Client: The target is a beta-lactamase from Leptospira: MKYIIFLLIVFSASVYAEEHGLQVSKIGTNVYVHTSYKLLKDGYFPSNGLVIGTEEGVVLVDTAWGEEQTSQLLGWVSKNLKKPVIAVIITHFHEDRAGGIEILKKLNIPSYAGKRTISFLKEEGKSLPEKSLKDNDNLVFGKTKMEILFPGPGHSKDNLVVWLPKSKILFGGCLVKSAEANEIGNTKDADLKEWPKTIRKLEKSFSKISILVPGHQSWGGREGLKRTLELLEVSK

The starting nanobody, numbered sequentially like the target, is: EVQLVESGGGLVQPGRSLTLSCAASGFTVENNVTGWYRQAPGKQRELVAAILLFFTRYADSVKGRFTISRDNAKNSIYLQMNSLRPEDTALYYCAAYVISLKRDYWGQGTQVTVSS

The predicted pose of the binder on its target:
């Protein structure tokens, strides 16, 4: 009788510990989604970025949500991939993307952002990325190519997307909503007029997407593009 | 109160080794960015090595010669300096960025002098 009770306790504790901590999920060969959380009024809300293994080291797309979870992300990479983090691409200026830059600077890890992102961070008195990206740029690390695109204003006036052409993975960042999203979210810094045009540009530019990763919530195929347009229509 | 106390500096001949120690209090070294900086006379302070969890980083000038390490039980960090050169002569500082406080802290420094 006492062994049955012990087993139930062990299973419950394990499930609880993983739900609200930094998580890293494999989505392809050498490609992972990192998910961090912020406690909001209705509970913990997830935020996504990428971990990309290359021959030269690990590239991150976005920091985690804040410095503490960014330190946890760096720890996970070191422990599980046993490679240095050699670059971090920041897809826009908000805390869920850029909140860990100071940790990166303390560790001399280069961070990259578009000029608009650097300008917004400077205006807010925040830590600045070291390296500037063009609106249509390419980064290459060994055999791994990453295409960086500013497709136009949307969630913010600086939002970038990252395309991994070999794996057909598009990181949409907060420009793209999850297929499961029920609202457009925070529009304080958004361009609601241009956002639908920007999403339609993505649809035309990336006709063959294997995985689309939104800035928040679950990823899947390209359904997040259509969902984003639907949510933008309702928010009018 | 956050404190960082360096020890182990001194005079040493070129090619020899030296180990610096830094005892920390008021925060845990494991969960924060900690490291070593150095400042030679008339020069800017520069990063030598940093550690966070399992991640380490080194200045190019010391790679392969210096090793940073951490002892969580003693709440301390160390800098093993091998194959010392006259150019390594500087005041060496233990430093921490305490994440919860969003603030840098510095020790008083320990002098390392490499000369014949």
């Amino acid at each position: 009788m006492k062994y049955i009770i012990f087993l139930l306790i062990v299973f419950s504790a394990s499930v609880y510990a993983e739900e609200h901590g930094l998580q890293v999920s494999k989505i392809g060969t050498n490609v992972y989604v990192h998910t961090s959380y912020k406690l909001l009024k209705d509970g913990y809300f997830p935020s996504n970025g990428l971990v990309i293994g290359t021959e030269e080291g690990v590239v991150l797309v976005d920091t985690a949500w804040g410095e503490e979870q960014t330190s946890q992300l760096l720890g996970w990479v070191s422990k599980n991939l046993k490679k240095p983090v050699i670059a971090v691409i920041i897809t826009h200026f908000h805390e869920d993307r850029a909140g860990g830059i100071e940790i990166l600077k303390k560790l001399n890890i280069p961070s990259y952002a578009g000029k608009r992102t650097i300008s917004f961070l400077k205006e807010e008195g925040k830590s600045l990325p070291e390296k500037s990206l063009k609106d249509n740029d390419n980064l290459v690390f060994g055999k791994t190519k990453m295409e960086i695109l500013f497709p136009g204003p949307g969630h913010s006036k600086d939002n970038l997307v990252v395309w991994l052409p070999k794996s057909k993975i598009l990181f949409g960042g907060c420009l793209v909503k999850s297929a499961e999203a029920n609202e457009i979210g925070n529009t304080k810094d958004a361009d609601l007029k241009e956002w639908p045009k920007t999403i339609r540009k993505l649809e035309k530019s990336f006709s063959k997407i294997s995985i689309l990763v939104p800035g928040h919530q679950s990823w899947g195929g390209r359904e997040g593009l259509k969902r984003t347009l639907e949510l933008l229509e309702v928010s009018k | 109160e956050v404190q960082l106390v360096e020890s182990g500096g001194g005079l040493v001949q070129p090619g020899r080794s030296l180990t610096l120690s830094c005892a920390a209090s008021g925060f845990t070294v494991e969960n924060n960015v900690t490291g070593w900086y150095r400042q030679a006379p008339g020069k800017q302070r520069e990063l030598v090595a940093a550690i966070l969890l399992f991640f380490t980083r080194y200045a190019d000038s010391v790679k392969g010669r210096f090793t940073i390490s951490r002892d969580n039980a003693k709440n301390s960090i160390y800098l093993q300096m091998n194959s010392l050169r006259p150019e390594d002569t500087a005041l060496y500082y233990c430093a921490a960025y305490v994440i919860s406080l969003k603030r840098d802290y510095w020790g008083q420094g320990t002098q390392v002098t490499v000369s014949s």

Consultant: All structures and binding changes here are a model's predictions for each variant, not measurements.

Client: What does F55H+Y97N do to the nanobody?

Consultant: Predicted affinity falls sharply. In the starting binder, F55 in CDR2 rests against target P84, V85, L107 and I109. Y97 in CDR3 hydrogen-bonds to target E67 and lies against E102, I103 and K106. The model cannot place the variant reliably. Smaller, more polar side chains probably cover these surfaces poorly, but the two effects cannot be separated. The start remains the current lead.

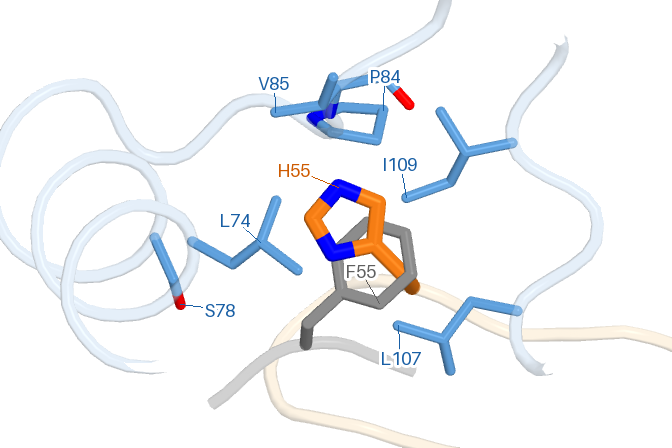
F55H is shown with the old side chain gray, the new one orange, and target residues, including P84, V85 and L107, blue. Here and below, any dashes link polar atoms that lie close in one sampled model; the discussion ignores those that don't recur across predictions.

Client: What about F55Y?

Consultant: Predicted binding is improved, and this becomes the current lead. Tyrosine keeps phenylalanine's contacts, reaches target L74 and adds a hydrogen bond to the backbone of target V85. The site seems to suit a ring that covers nonpolar side chains while offering a hydroxyl to the main chain.

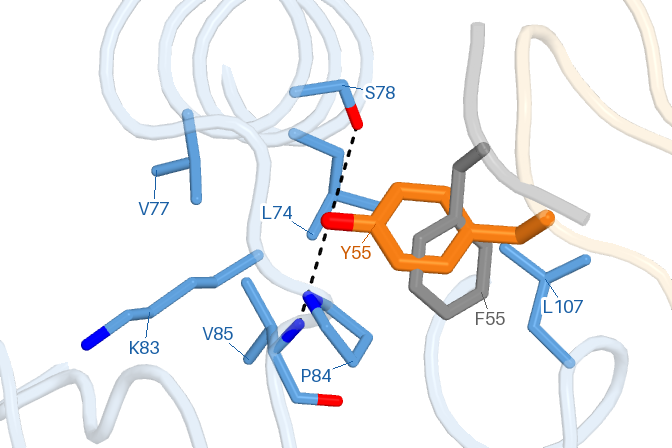
F55Y is shown among target L74, P84, V85 and L107.

Client: How does N31G fare?

Consultant: Predicted binding is essentially unchanged, so the edit is not kept. N31 in CDR1 only grazes target S71, and glycine makes no lasting contact. Binder Y55 loses touch with target L74 and V85, apparently at little cost.

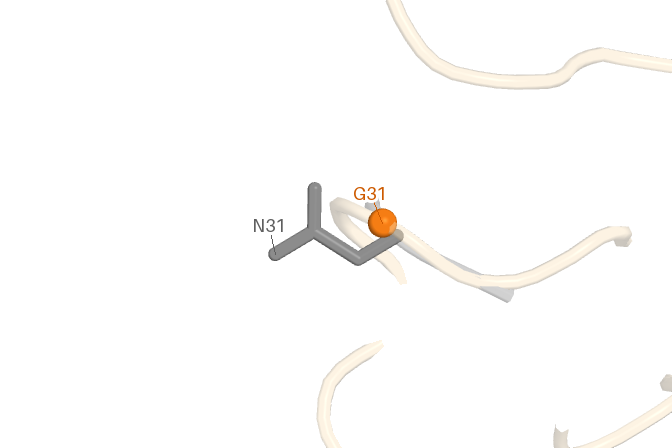
N31G is shown with no target residue near enough to draw.

Client: And S100A?

Consultant: It performs about the same in silico, and S100 stays. Neither serine nor alanine at this CDR3 position steadily engages the target, which may be why the hydroxyl is dispensable. Binder Y55 again stops resting against target V85 without an evident penalty.

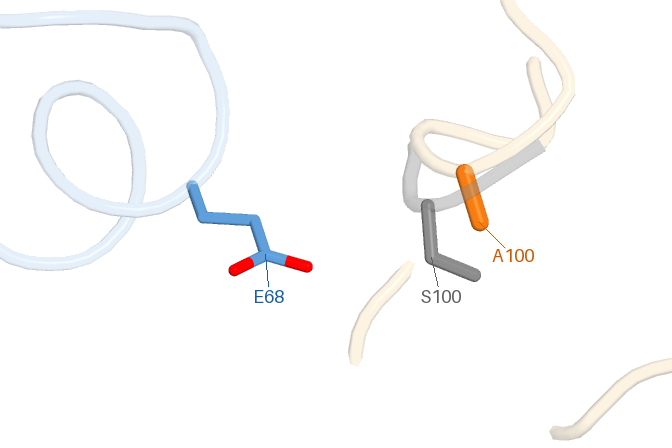
S100A is shown near target E68.

Client: What happens with I51Y+I99Y?

Consultant: This variant is predicted to bind much more weakly, and neither edit is kept. In CDR2, I51 brushes target L107, whereas Y51 has no stable partner. In CDR3, I99 lies against target E67, E68 and I103; Y99 gains a hydrogen bond to E68 but leaves I103. Binder Y55 also loses its packing with target L74 and V85. The bulkier rings may disturb how the loops sit, though either edit could be responsible.

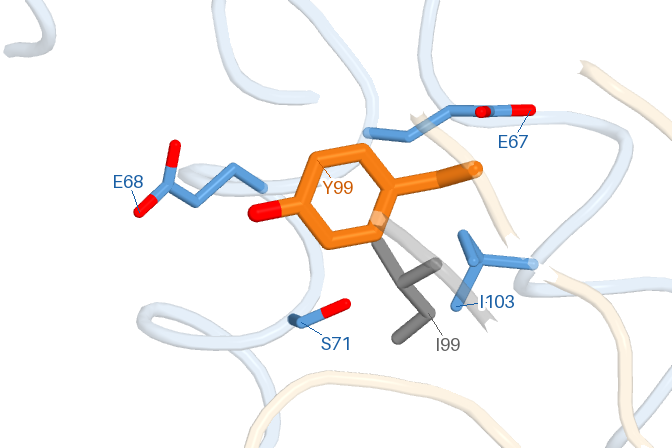
I99Y is shown with target E67, E68, S71 and I103.

Client: What does Y97I do?

Consultant: Predicted binding is greatly reduced, so Y97 stays. The tyrosine hydrogen-bonds to target E67 and leans on I103 and K106, while the isoleucine variant has no dependable bound arrangement. As a single edit, it shows how much the prediction relies on this position. A short, branched hydrocarbon probably lacks the reach and polar tip for this partly charged surface.

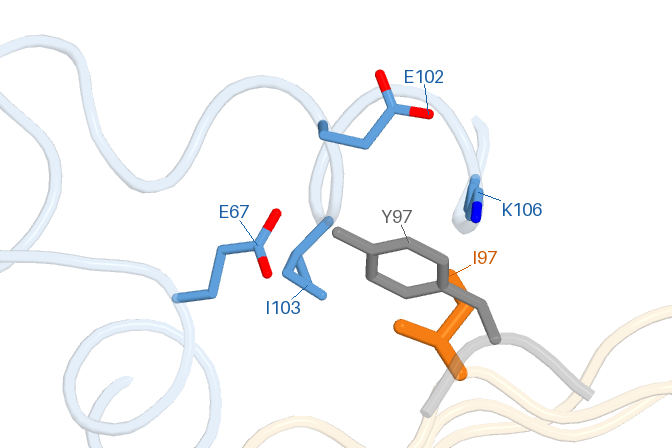
Y97I is shown with target E67, E102, I103 and K106.

Client: How about F54S+R57N?

Consultant: Predicted affinity rises substantially, and both CDR2 edits join F55Y in the current lead. F54 rests against target S78, whereas S54 hydrogen-bonds to S78 through both backbone and side chain, and also to the backbone of target G75. R57 bonds to the backbone of target K105 and touches N108; N57 bonds to the backbone of target L107 instead. Binder Y55 also gains contact with target S78. Shorter polar side chains may let the loop settle closer to the helices, but neither edit can take the credit alone.

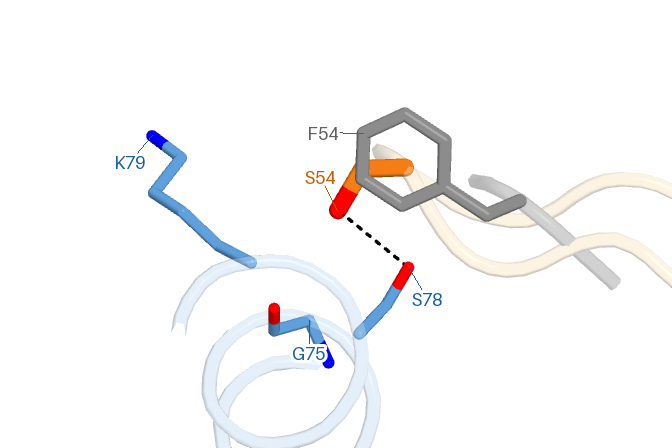
F54S is shown beside target G75, S78 and K79.

Client: What comes of Y55F+K102G?

Consultant: It underperforms heavily in silico and is set aside. F55 still occupies the nonpolar patch but cannot make tyrosine's hydrogen bond to target V85. In CDR3, glycine removes the salt bridge from binder K102 to target E67. Binder S54 also loses its bond to target G75. Losing polar links in both loops plausibly explains the drop, although their shares are unknown.

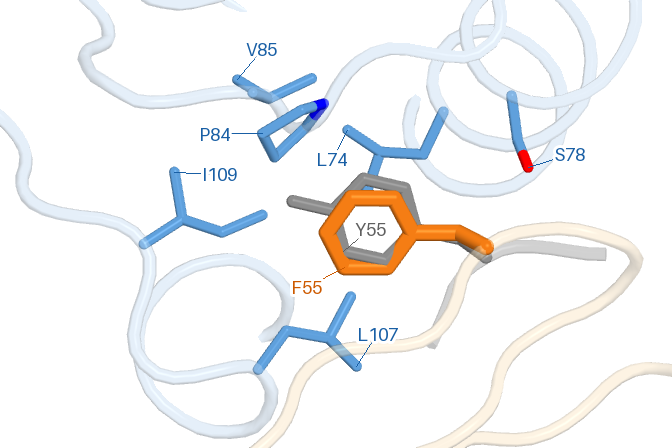
Y55F is shown with target S78, P84, V85, L107 and I109.

Client: And V33L+Y55L?

Consultant: By the model, it is far less likely to bind, so the current lead stands. In CDR1, L33 touches target K106 and L107 just as valine does. L55 keeps target S78 and L107 but loses I109 and V85, including the backbone hydrogen bond. Binder L52 and L53 also part from target L107 and G75, respectively. Leucine seems too short to replace tyrosine, though this pair does not isolate that effect.

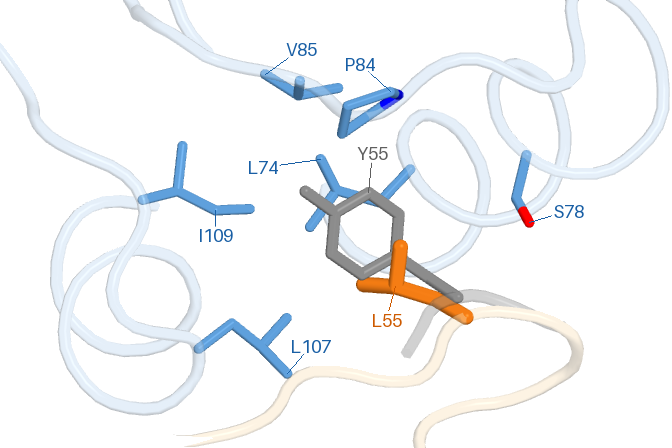
Y55L is shown with target S78, V85, L107 and I109.

Client: How does Y97R compare?

Consultant: Predicted affinity falls, and the edit is dropped. Arginine replaces the hydrogen bond to target E67 with a salt bridge and still meets target E102 and K106, but loses I103. Binder K102 gives up its own bridge to E67, and binder S54 its bond to target G75. The new charge pair may merely displace an existing one while sacrificing the ring's nonpolar contact.

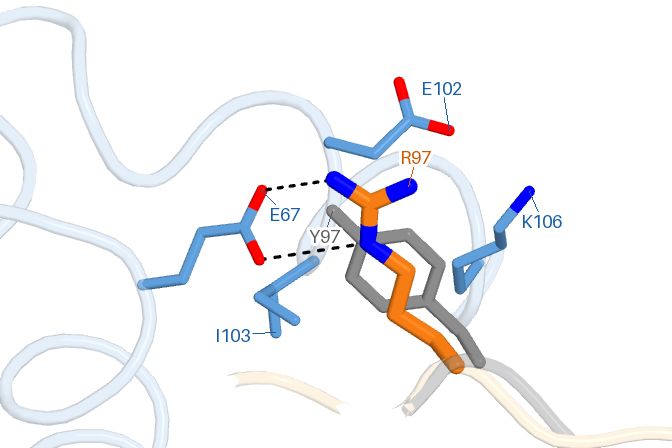
Y97R is shown among target E67, E102, I103 and K106.

Client: What about Y55R+Y97A?

Consultant: Predicted binding is severely reduced, and both tyrosines stay. In the current lead they combine broad packing with hydrogen bonds to target V85 and E67. The variant has no trustworthy placement, so its contacts cannot be read. A charge in the nonpolar patch and a methyl in place of a ring could each be costly.

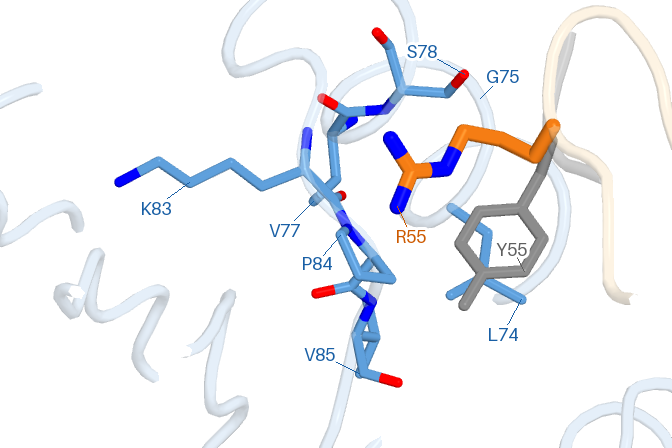
Y55R, with the variant laid onto the earlier design's pose, is shown near target L74, S78, P84 and V85.

Client: What does Y55L do on its own?

Consultant: It is predicted to bind more weakly and is not kept. Leucine holds only target L107, losing S78, I109 and V85 along with the hydrogen bond. Binder L53 and S54 both lose their hold on target G75. The decline is milder than with V33L+Y55L on the same lead, suggesting that V33L adds a cost there, which its own contacts do not explain.

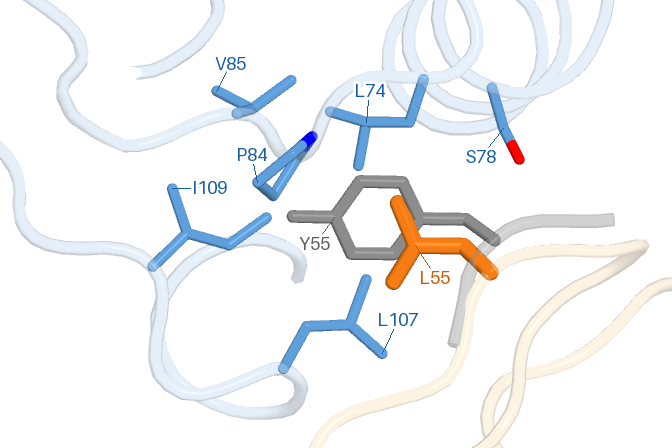
Y55L is shown near target L74, S78, V85 and L107.

Client: How does L52V do?

Consultant: It outperforms the current lead in silico and takes its place. L52 in CDR2 touches target S71 and L107, while valine keeps only S71. Binder L53 shifts from target G75 to Q72, and the binder's framework residue L47 gains contact with target N108. The smaller side chain may let its neighbours seat better, since its own contacts do not account for the gain.

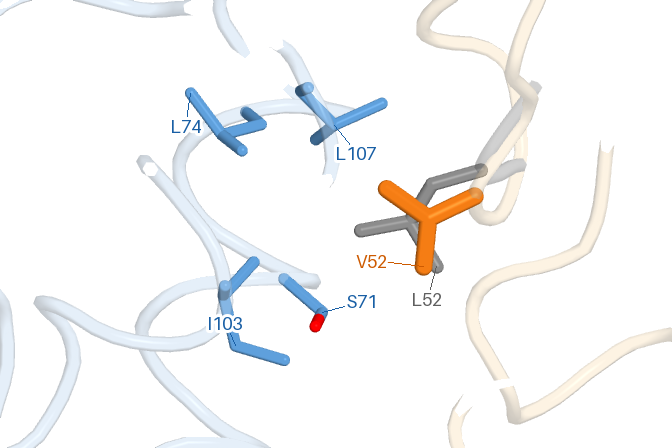
L52V is shown with target S71, L74, I103 and L107.

Client: And E30K+R103E?

Consultant: Predicted affinity holds about level, so neither edit is carried forward. Binder positions 30 in CDR1 and 103 in CDR3 have no persistent target contact before or after, which probably explains why the paired charge reversals are tolerated.

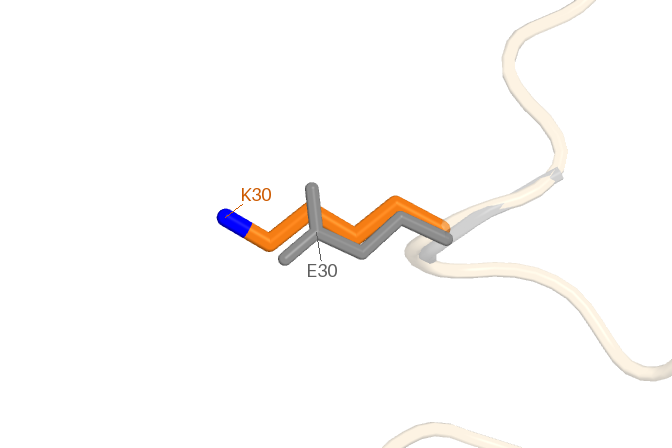
E30K is shown with no target residue close enough to appear.

Client: What happens with V52Q+I99H?

Consultant: Predicted affinity drops steeply, and the current lead stays. Q52 turns valine's contact with target S71 into a hydrogen bond and reaches L107. H99 keeps isoleucine's contacts with target E67 and I103 and adds E68. Elsewhere, binder N31 gains a backbone bond to target S71, and binder L53 moves from target Q72 to L74 and G75. Binder L47 loses target N108, and binder S54 its bond to G75. The new contacts may not repay the cost of burying polar groups, but neither edit is isolated.

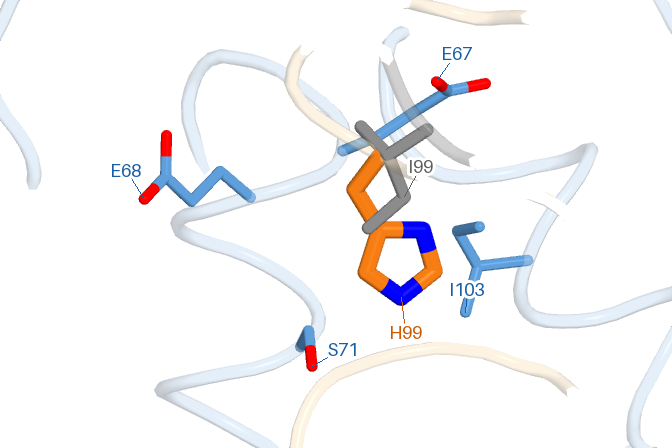
I99H is shown beside target E67, E68, S71 and I103.

Client: What does L53T change?

Consultant: Predicted binding is much the same, so L53 stays. This CDR2 leucine lies against target S71 and Q72. Threonine keeps S71, leaves Q72 and hydrogen-bonds to the backbones of target S71 and G75. Target L107 gains contact with binder V52 and loses it with binder V33. These exchanges appear to balance.

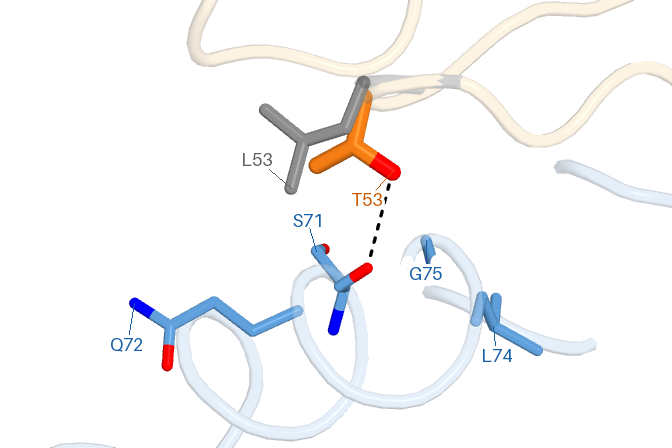
L53T is shown with target S71, Q72, L74 and G75.

Client: Which design ranks highest overall?

Consultant: The one carrying L52V+F54S+F55Y+R57N. It is predicted to bind far more tightly than the start, with a confidently modelled interface: EVQLVESGGGLVQPGRSLTLSCAASGFTVENNVTGWYRQAPGKQRELVAAIVLSYTNYADSVKGRFTISRDNAKNSIYLQMNSLRPEDTALYYCAAYVISLKRDYWGQGTQVTVSS

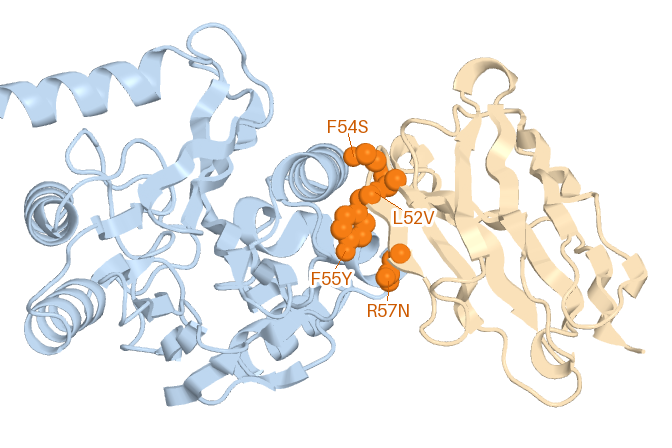
The whole final complex is shown with the target pale blue, the binder pale orange and the side chains that differ from the start as orange spheres.

Client: What does this target want from a binder?

Consultant: The predictions favor tyrosine anchors at binder positions 55 and 97. Y55 covers the nonpolar patch of target L74, P84, V85, L107 and I109 while bonding to the V85 backbone. Y97 spans target E102, I103 and K106 while bonding to E67.

Around Y55, they favor compact CDR2 side chains: valine at 52, and the polar pair S54 and N57, which bond to the target backbone at G75 and L107. Position 53 accepts leucine or threonine. Binder V33 and I99 supply nonpolar contact with target I103, while binder K102 and D104 form salt bridges with target E67 and K106, respectively, though no single edit tests these roles.

The predictions argue against swapping either anchor for an aliphatic or charged residue and, less certainly, against enlarging positions 33, 52 or 99. Edits at binder positions with little target contact, such as 30, 31, 100 and 103, bring no evident gain. A new hydrogen bond or salt bridge seems most useful when the surrounding packing survives.